Mutations in a minibinder directed at a Paenibacillus CBM-cenC domain-containing protein

The target is a CBM-cenC domain-containing protein from Paenibacillus.

Target sequence: MSNKLSIRSKKIELRRNQHGKHKRGAIKFVQNPGFTGPSFSPWVDVGEVYLSTIRPNVGDQSAFFAVQPGRSASLRQRVTLEAPGTLGYRLIYSILADRYNNRGAFQVSFLNTGIGRTFQLADVGFRNYQTFQIDFTSAAINNRSFVDLEFRVNGAGNRPSFLFLDTVVIVPRSS

Starting binder sequence: MASDEEVREAEELLELLIEWWEDVRKRSREDRELMERAYRAVFDFLDWMDDKYGDEVIEEVRRRRR

Here is the predicted structure of the unmutated complex.
């Protein structure tokens, strides 16, 4: 289990990483990573964020932020980290901005940890989804058994701020 | 190829889209299916603009709105 793989290879590896005669070994930290089904559950949504079929990355739906100037919207999930002995993790997520309505900001945060990243929407690609990652150690989250993962868009300018989010996973990192 | 006239036209269409969108948002805020159809129309219009004006005009519009 020492393979360090690309995002595509990691998805294949996760599906194929079965041992013994039962399919029990796949660790799934983030629930509903593709925003499938009729609701955001178990994500908690606040504000102007919607399930949408307009610009899916993988599957049929993505999370679509359509946030008025001066307002915000968020998706939040408490993620249980069930792999004791894991020294680190990698958050992987994919985003797509709008070509014309690119004012505002997008934030990825692990709440109360200081870990996260801020994007200006003007710097996010609008042709194809771009995939990003955040690596963090168990020590950086005080060896907690969970993190509170939040995605947030803050609207700005004089037009709605549009952002699509899809394909949100956390994987363990080796060594 | 990115003429001032084309850039102005594209900017005006975006402003009209904003006005139209605000009306749609008010009508659809409690109806998720109507909201989805409305936003699909918005993105269909933006795709049409991409076809009509091309990258050079679009990038100039983006540059001017910074």

Every structure and binding effect described here is a computational prediction, not a measurement.

Step 1 mutates binder aspartate 47 to alanine, and the prediction flags a possible affinity loss against the starting design, which serves as the reference. Asp47, on helix 2, forms a salt bridge with target Arg55. Alanine cannot supply that charge, a likely cause of the loss, although the mutant cannot be placed reliably on the target. The mutation is dropped.

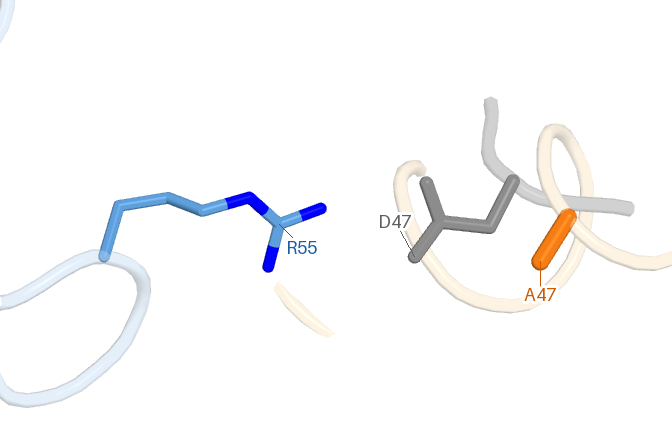
Aspartate 47 (gray) to alanine (orange), with target Arg55 in blue. These views use one predicted model apiece and draw its polar contacts as dashes; only those that persist from model to model count as bonds in the text.

Step 2 changes binder arginine 32 to glycine and phenylalanine 43 to tyrosine. Relative to the reference, the predicted interaction is weaker. Arg32 only grazes the target, whereas Phe43 sits against target Ile54, Arg55, Phe64, Phe162 and Phe164. A hydroxyl may suit this largely nonpolar patch poorly, and glycine may destabilize helix 2, but the modelled complex is uncertain and the effects are not separated. Neither mutation is kept.

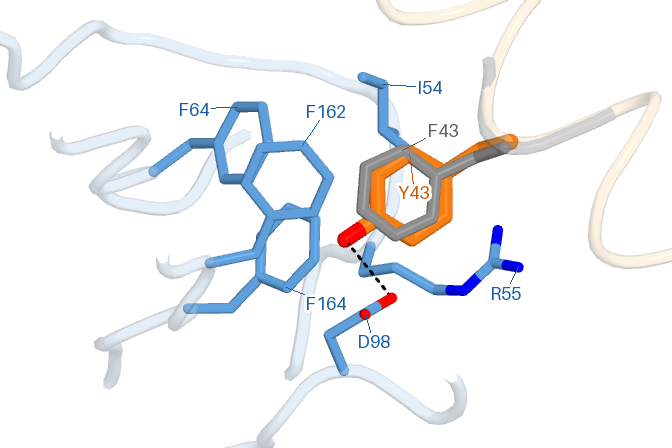
Phenylalanine 43 to tyrosine, with target Ile54, Phe64, Phe162 and Phe164.

Step 3 mutates binder leucine 46 to arginine, and with it the hold on the target is expected to tighten. Leu46, on helix 2, rests against target Tyr100; Arg46 instead forms a salt bridge with target Asp98, which plausibly drives the gain. The binder also shifts: helix 1 loses packing against target Gln68, Tyr100 and Arg159, while binder Glu59 pairs with target Arg99 and binder Arg62 meets Tyr100. This design becomes the reference.

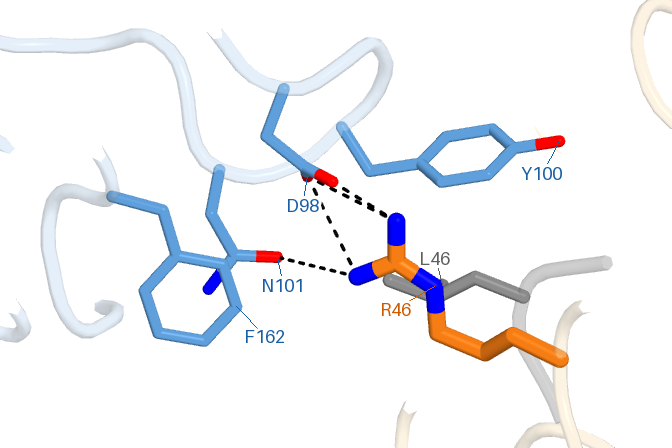
Leucine 46 to arginine, with target Asp98, Tyr100, Asn101 and Phe162.

Step 4 changes binder glutamate 36 to aspartate and aspartate 55 to proline, and the calculation flags a possible drop in affinity. Glu36 touches target Tyr50 and hydrogen-bonds to Ser52, while Asp55 pairs with target Arg99 and Arg127. Neither replacement makes a lasting contact, and the binder moves. Aspartate may be too short at position 36, and proline removes a charge from helix 3, so either could be responsible. Both are discarded.

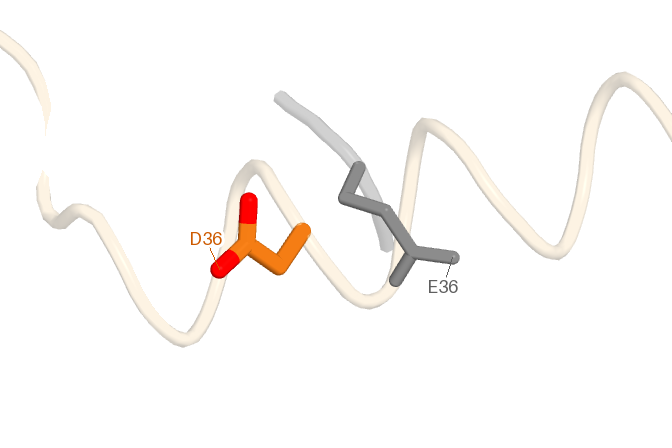
Glutamate 36 to aspartate, with the old binder overlaid on the new placement and no target residue near enough to draw.

Step 5 mutates binder phenylalanine 43 to histidine, which makes the computed interaction far weaker than that of the reference. Phe43 lies against target Ile54, Phe64, Phe162 and Phe164, and no dependable bound arrangement emerges with histidine. The smaller, more polar ring is probably a poor match for this hydrophobic cluster. Phenylalanine stays.

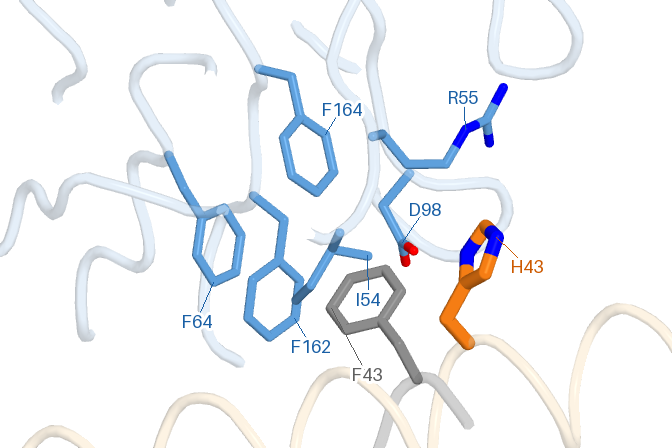
Phenylalanine 43 to histidine, with target Ile54, Phe64, Phe162 and Phe164.

Step 6 changes binder aspartate 55 to glutamate and arginine 62 to phenylalanine. With both present, the modelled hold tightens greatly. Glu55 keeps the salt bridges to target Arg99 and Arg127 and adds packing against Arg99. Further along helix 3, Arg62 touches target Tyr100 but brings a positive charge near target Arg159, whereas Phe62 lies against both. Binder Asp50 also gains a hydrogen bond to Tyr100. Longer reach and relief of repulsion may each contribute, and the pair enters the reference.

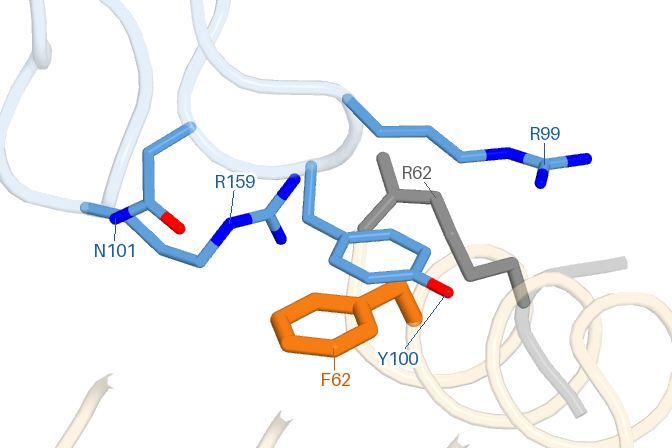
Arginine 62 to phenylalanine, with target Arg99, Tyr100, Asn101 and Arg159.

Step 7 changes binder isoleucine 58 to glutamate and glutamate 59 to arginine, and the prediction points to a possible large affinity loss. Glu58 retains isoleucine's contact with target Tyr100 and adds a hydrogen bond to it. Arg59 bonds to Tyr100 through its backbone, but replaces the salt bridge to target Arg99 with a like-charge encounter. Hydrogen bonds from binder Arg46 and Asp50 also disappear. The charge reversal is a plausible cause, though it is not tested alone. The reference is unchanged.

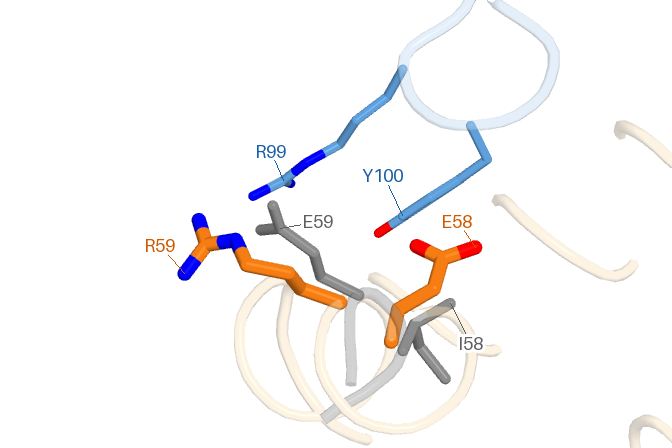
Isoleucine 58 to glutamate and glutamate 59 to arginine, with target Arg99 and Tyr100.

Step 8 mutates binder arginine 46 to glutamine. Compared with the reference, predicted binding is much weaker. Arg46 here pairs with target Asp98, touches Tyr100 and hydrogen-bonds to Asn101. Glutamine still touches Tyr100, but offers Asp98 only a hydrogen bond and loses Asn101. Contacts elsewhere are both gained and lost, yet the result suggests that a neutral donor cannot replace the long, charged side chain. Arginine is retained.

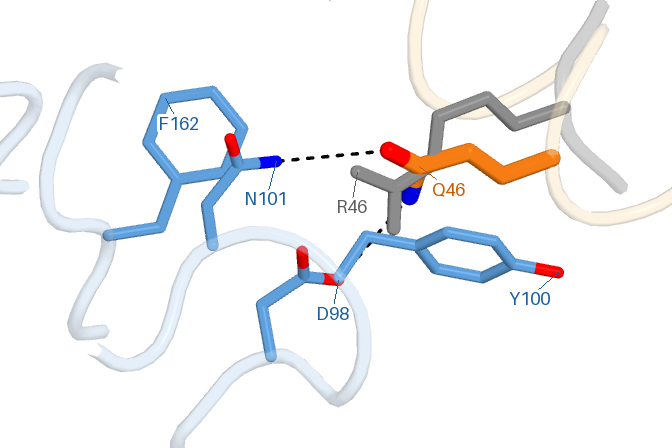
Arginine 46 to glutamine, with target Asp98, Tyr100, Asn101 and Phe162.

Step 9 changes binder tyrosine 39 to arginine and arginine 46 to methionine, and with these in place the hold is expected to loosen sharply. Tyr39, on helix 2, covers target Tyr50, Phe64, Ala66 and Phe162. The mutant has no trustworthy placement, so the explanation rests on chemistry: arginine brings charge to a mostly aromatic surface, and methionine cannot form the salt bridge to target Asp98. Neither is carried forward.

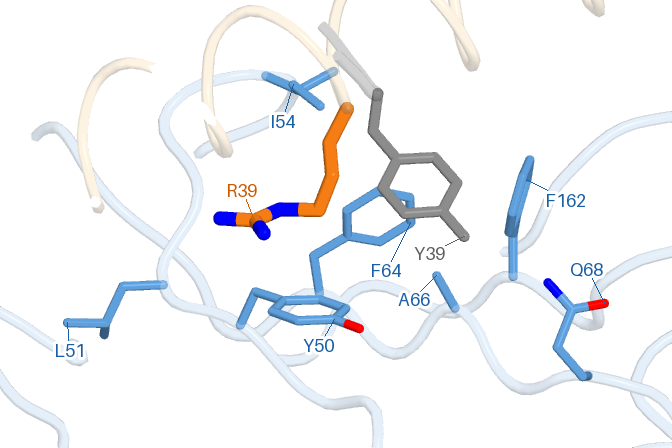
Tyrosine 39 to arginine, with target Tyr50, Phe64, Ala66 and Phe162.

Step 10 changes binder phenylalanine 43 to leucine and isoleucine 58 to leucine, and the calculation signals a possible steep fall in affinity. In the reference, Phe43 meets the cluster around target Phe64 and Ile58 meets target Tyr100; how the mutant sits is unresolved. Both replacements remain hydrophobic, which suggests that size or shape matters at one or both sites. The pair is dropped.

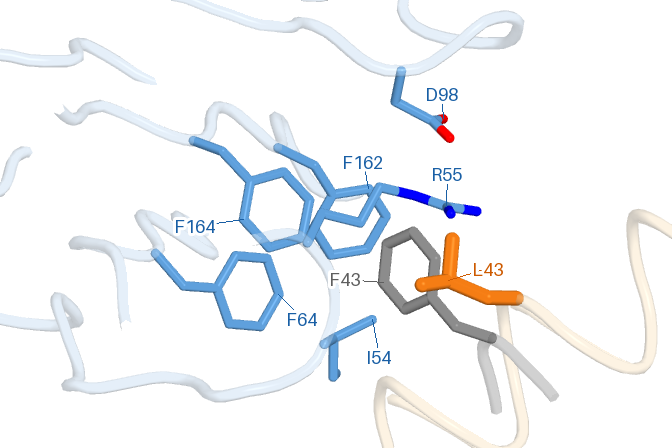
Phenylalanine 43 to leucine, with target Ile54, Phe64, Phe162 and Phe164.

Step 11 changes binder glutamate 59 to aspartate and arginine 66 to glutamate. Relative to the reference, the computed interaction is stronger. Asp59 preserves the salt bridge to target Arg99 and adds a hydrogen bond to target Tyr100, although binder Arg46 and Asp50 lose contacts with that tyrosine. At the binder's C terminus, Arg66 lies near the like charges of target Arg103 and Arg159, whereas Glu66 forms salt bridges with both. Turning repulsion into attraction probably helps, but the gain belongs to the pair, which joins the reference.

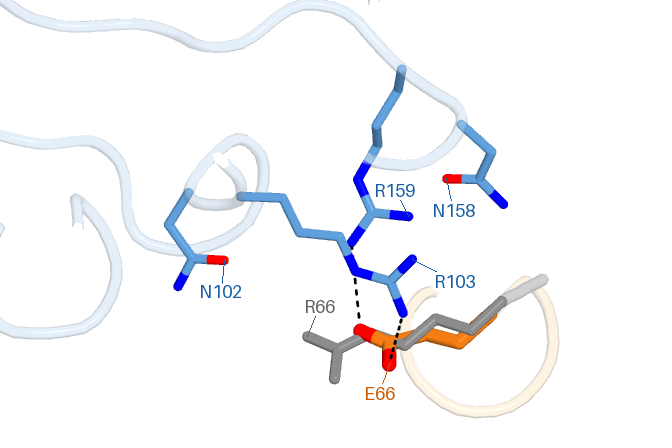
Arginine 66 to glutamate, with target Asn102, Arg103, Asn158 and Arg159.

Step 12 mutates binder tyrosine 39 to leucine, and with this substitution the predicted hold loosens greatly. Leucine touches the same target residues, Tyr50, Phe64, Ala66 and Phe162, but the binder repositions. Helix 1 gains contacts, while binder Glu36 loses target Ser52 and binder Arg46 loses target Asn101. A broad aromatic ring may be needed to seat helix 2. Tyrosine stays.

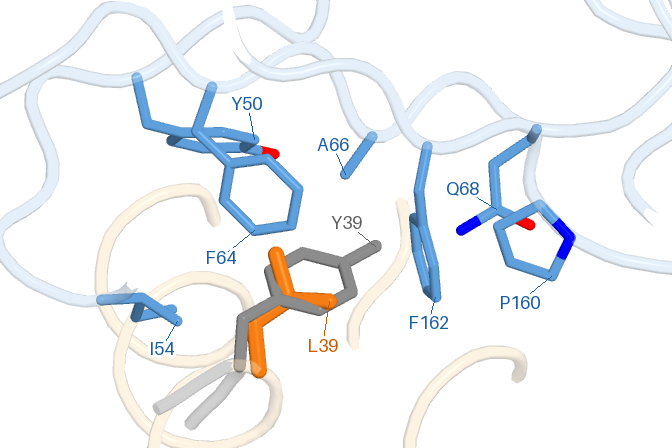
Tyrosine 39 to leucine, with target Tyr50, Phe64, Ala66 and Phe162.

Step 13 changes binder tyrosine 39 to phenylalanine and isoleucine 58 to leucine, and the prediction marks the pair as possibly neutral for affinity. Phe39 reproduces the tyrosine's packing, Leu58 still meets target Tyr100, and binder Asp50 regains its hydrogen bond to that residue. The apparent tolerance of Leu58 suggests that the loss in step 10 arises mainly at position 43. The reference stands.

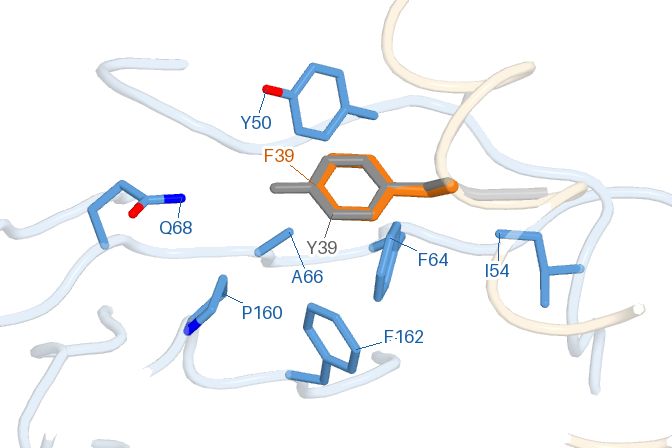
Tyrosine 39 to phenylalanine, with target Tyr50, Phe64, Ala66 and Phe162.

Step 14 changes binder arginine 32 to lysine and tyrosine 39 to phenylalanine, leaving the modelled interaction about as strong as that of the reference. In this reference, Arg32 on helix 2 pairs with target Asp45, hydrogen-bonds to the backbone of Gly47 and Val49, and leans on Tyr50. Lysine does the same, and Phe39 again preserves the packing, so the tyrosine hydroxyl appears dispensable. Neither mutation is adopted.

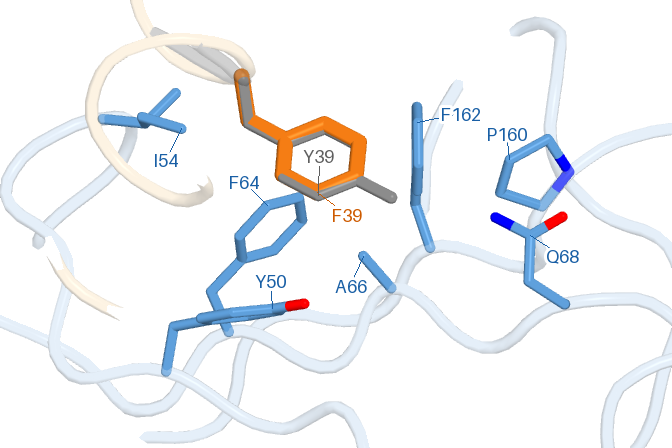
Tyrosine 39 to phenylalanine, shown among target Tyr50, Phe64, Ala66 and Phe162.

Step 15 mutates binder tryptophan 20 to phenylalanine, and with it the hold is expected to loosen. Neither side chain at this helix 1 position contacts the target consistently, and binder Arg46 even regains packing against target Tyr100. The contacts do not explain the result. Tryptophan is retained.

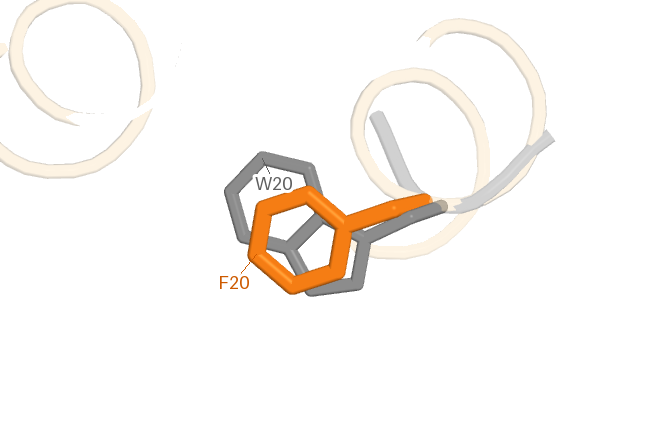
Tryptophan 20 to phenylalanine, with no target residue near enough to draw.

The best design overall is that of step 11, which has a confidently modelled interface and is predicted to bind far better than the starting design. It carries leucine 46 to arginine, aspartate 55 to glutamate, glutamate 59 to aspartate, arginine 62 to phenylalanine and arginine 66 to glutamate.

Final binder sequence: MASDEEVREAEELLELLIEWWEDVRKRSREDRELMERAYRAVFDFRDWMDDKYGEEVIDEVFRRRE

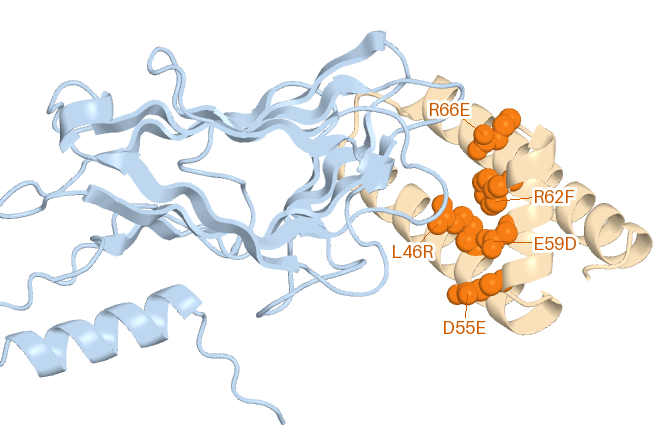
The final complex, with the target in pale blue, the binder in pale orange and side chains that differ from the start as orange spheres.

The predictions favor a binder whose helix 2 lays aromatic rings on the target's nonpolar strand surface around Phe64 and Phe162: phenylalanine at position 43, and tyrosine or phenylalanine at 39. Polar partners flank these rings, with arginine at 46 for target Asp98, aspartate at 47 for target Arg55, glutamate at 36 for target Ser52, and arginine or lysine at 32 for target Asp45.

Along helix 3 and the C terminus, they favor acidic side chains at 55, 59 and 66, facing the target's loop residues Arg99, Arg103, Arg127 and Arg159, with isoleucine or leucine at 58 and phenylalanine at 62 against target Tyr100. Binder Trp20 is best kept despite its lack of consistent target contact. The predictions disfavor positive charge beside those loop arginines, more polar rings at 43, nonaromatic side chains at 39 or 43, and removal of the charge at 46 or 47.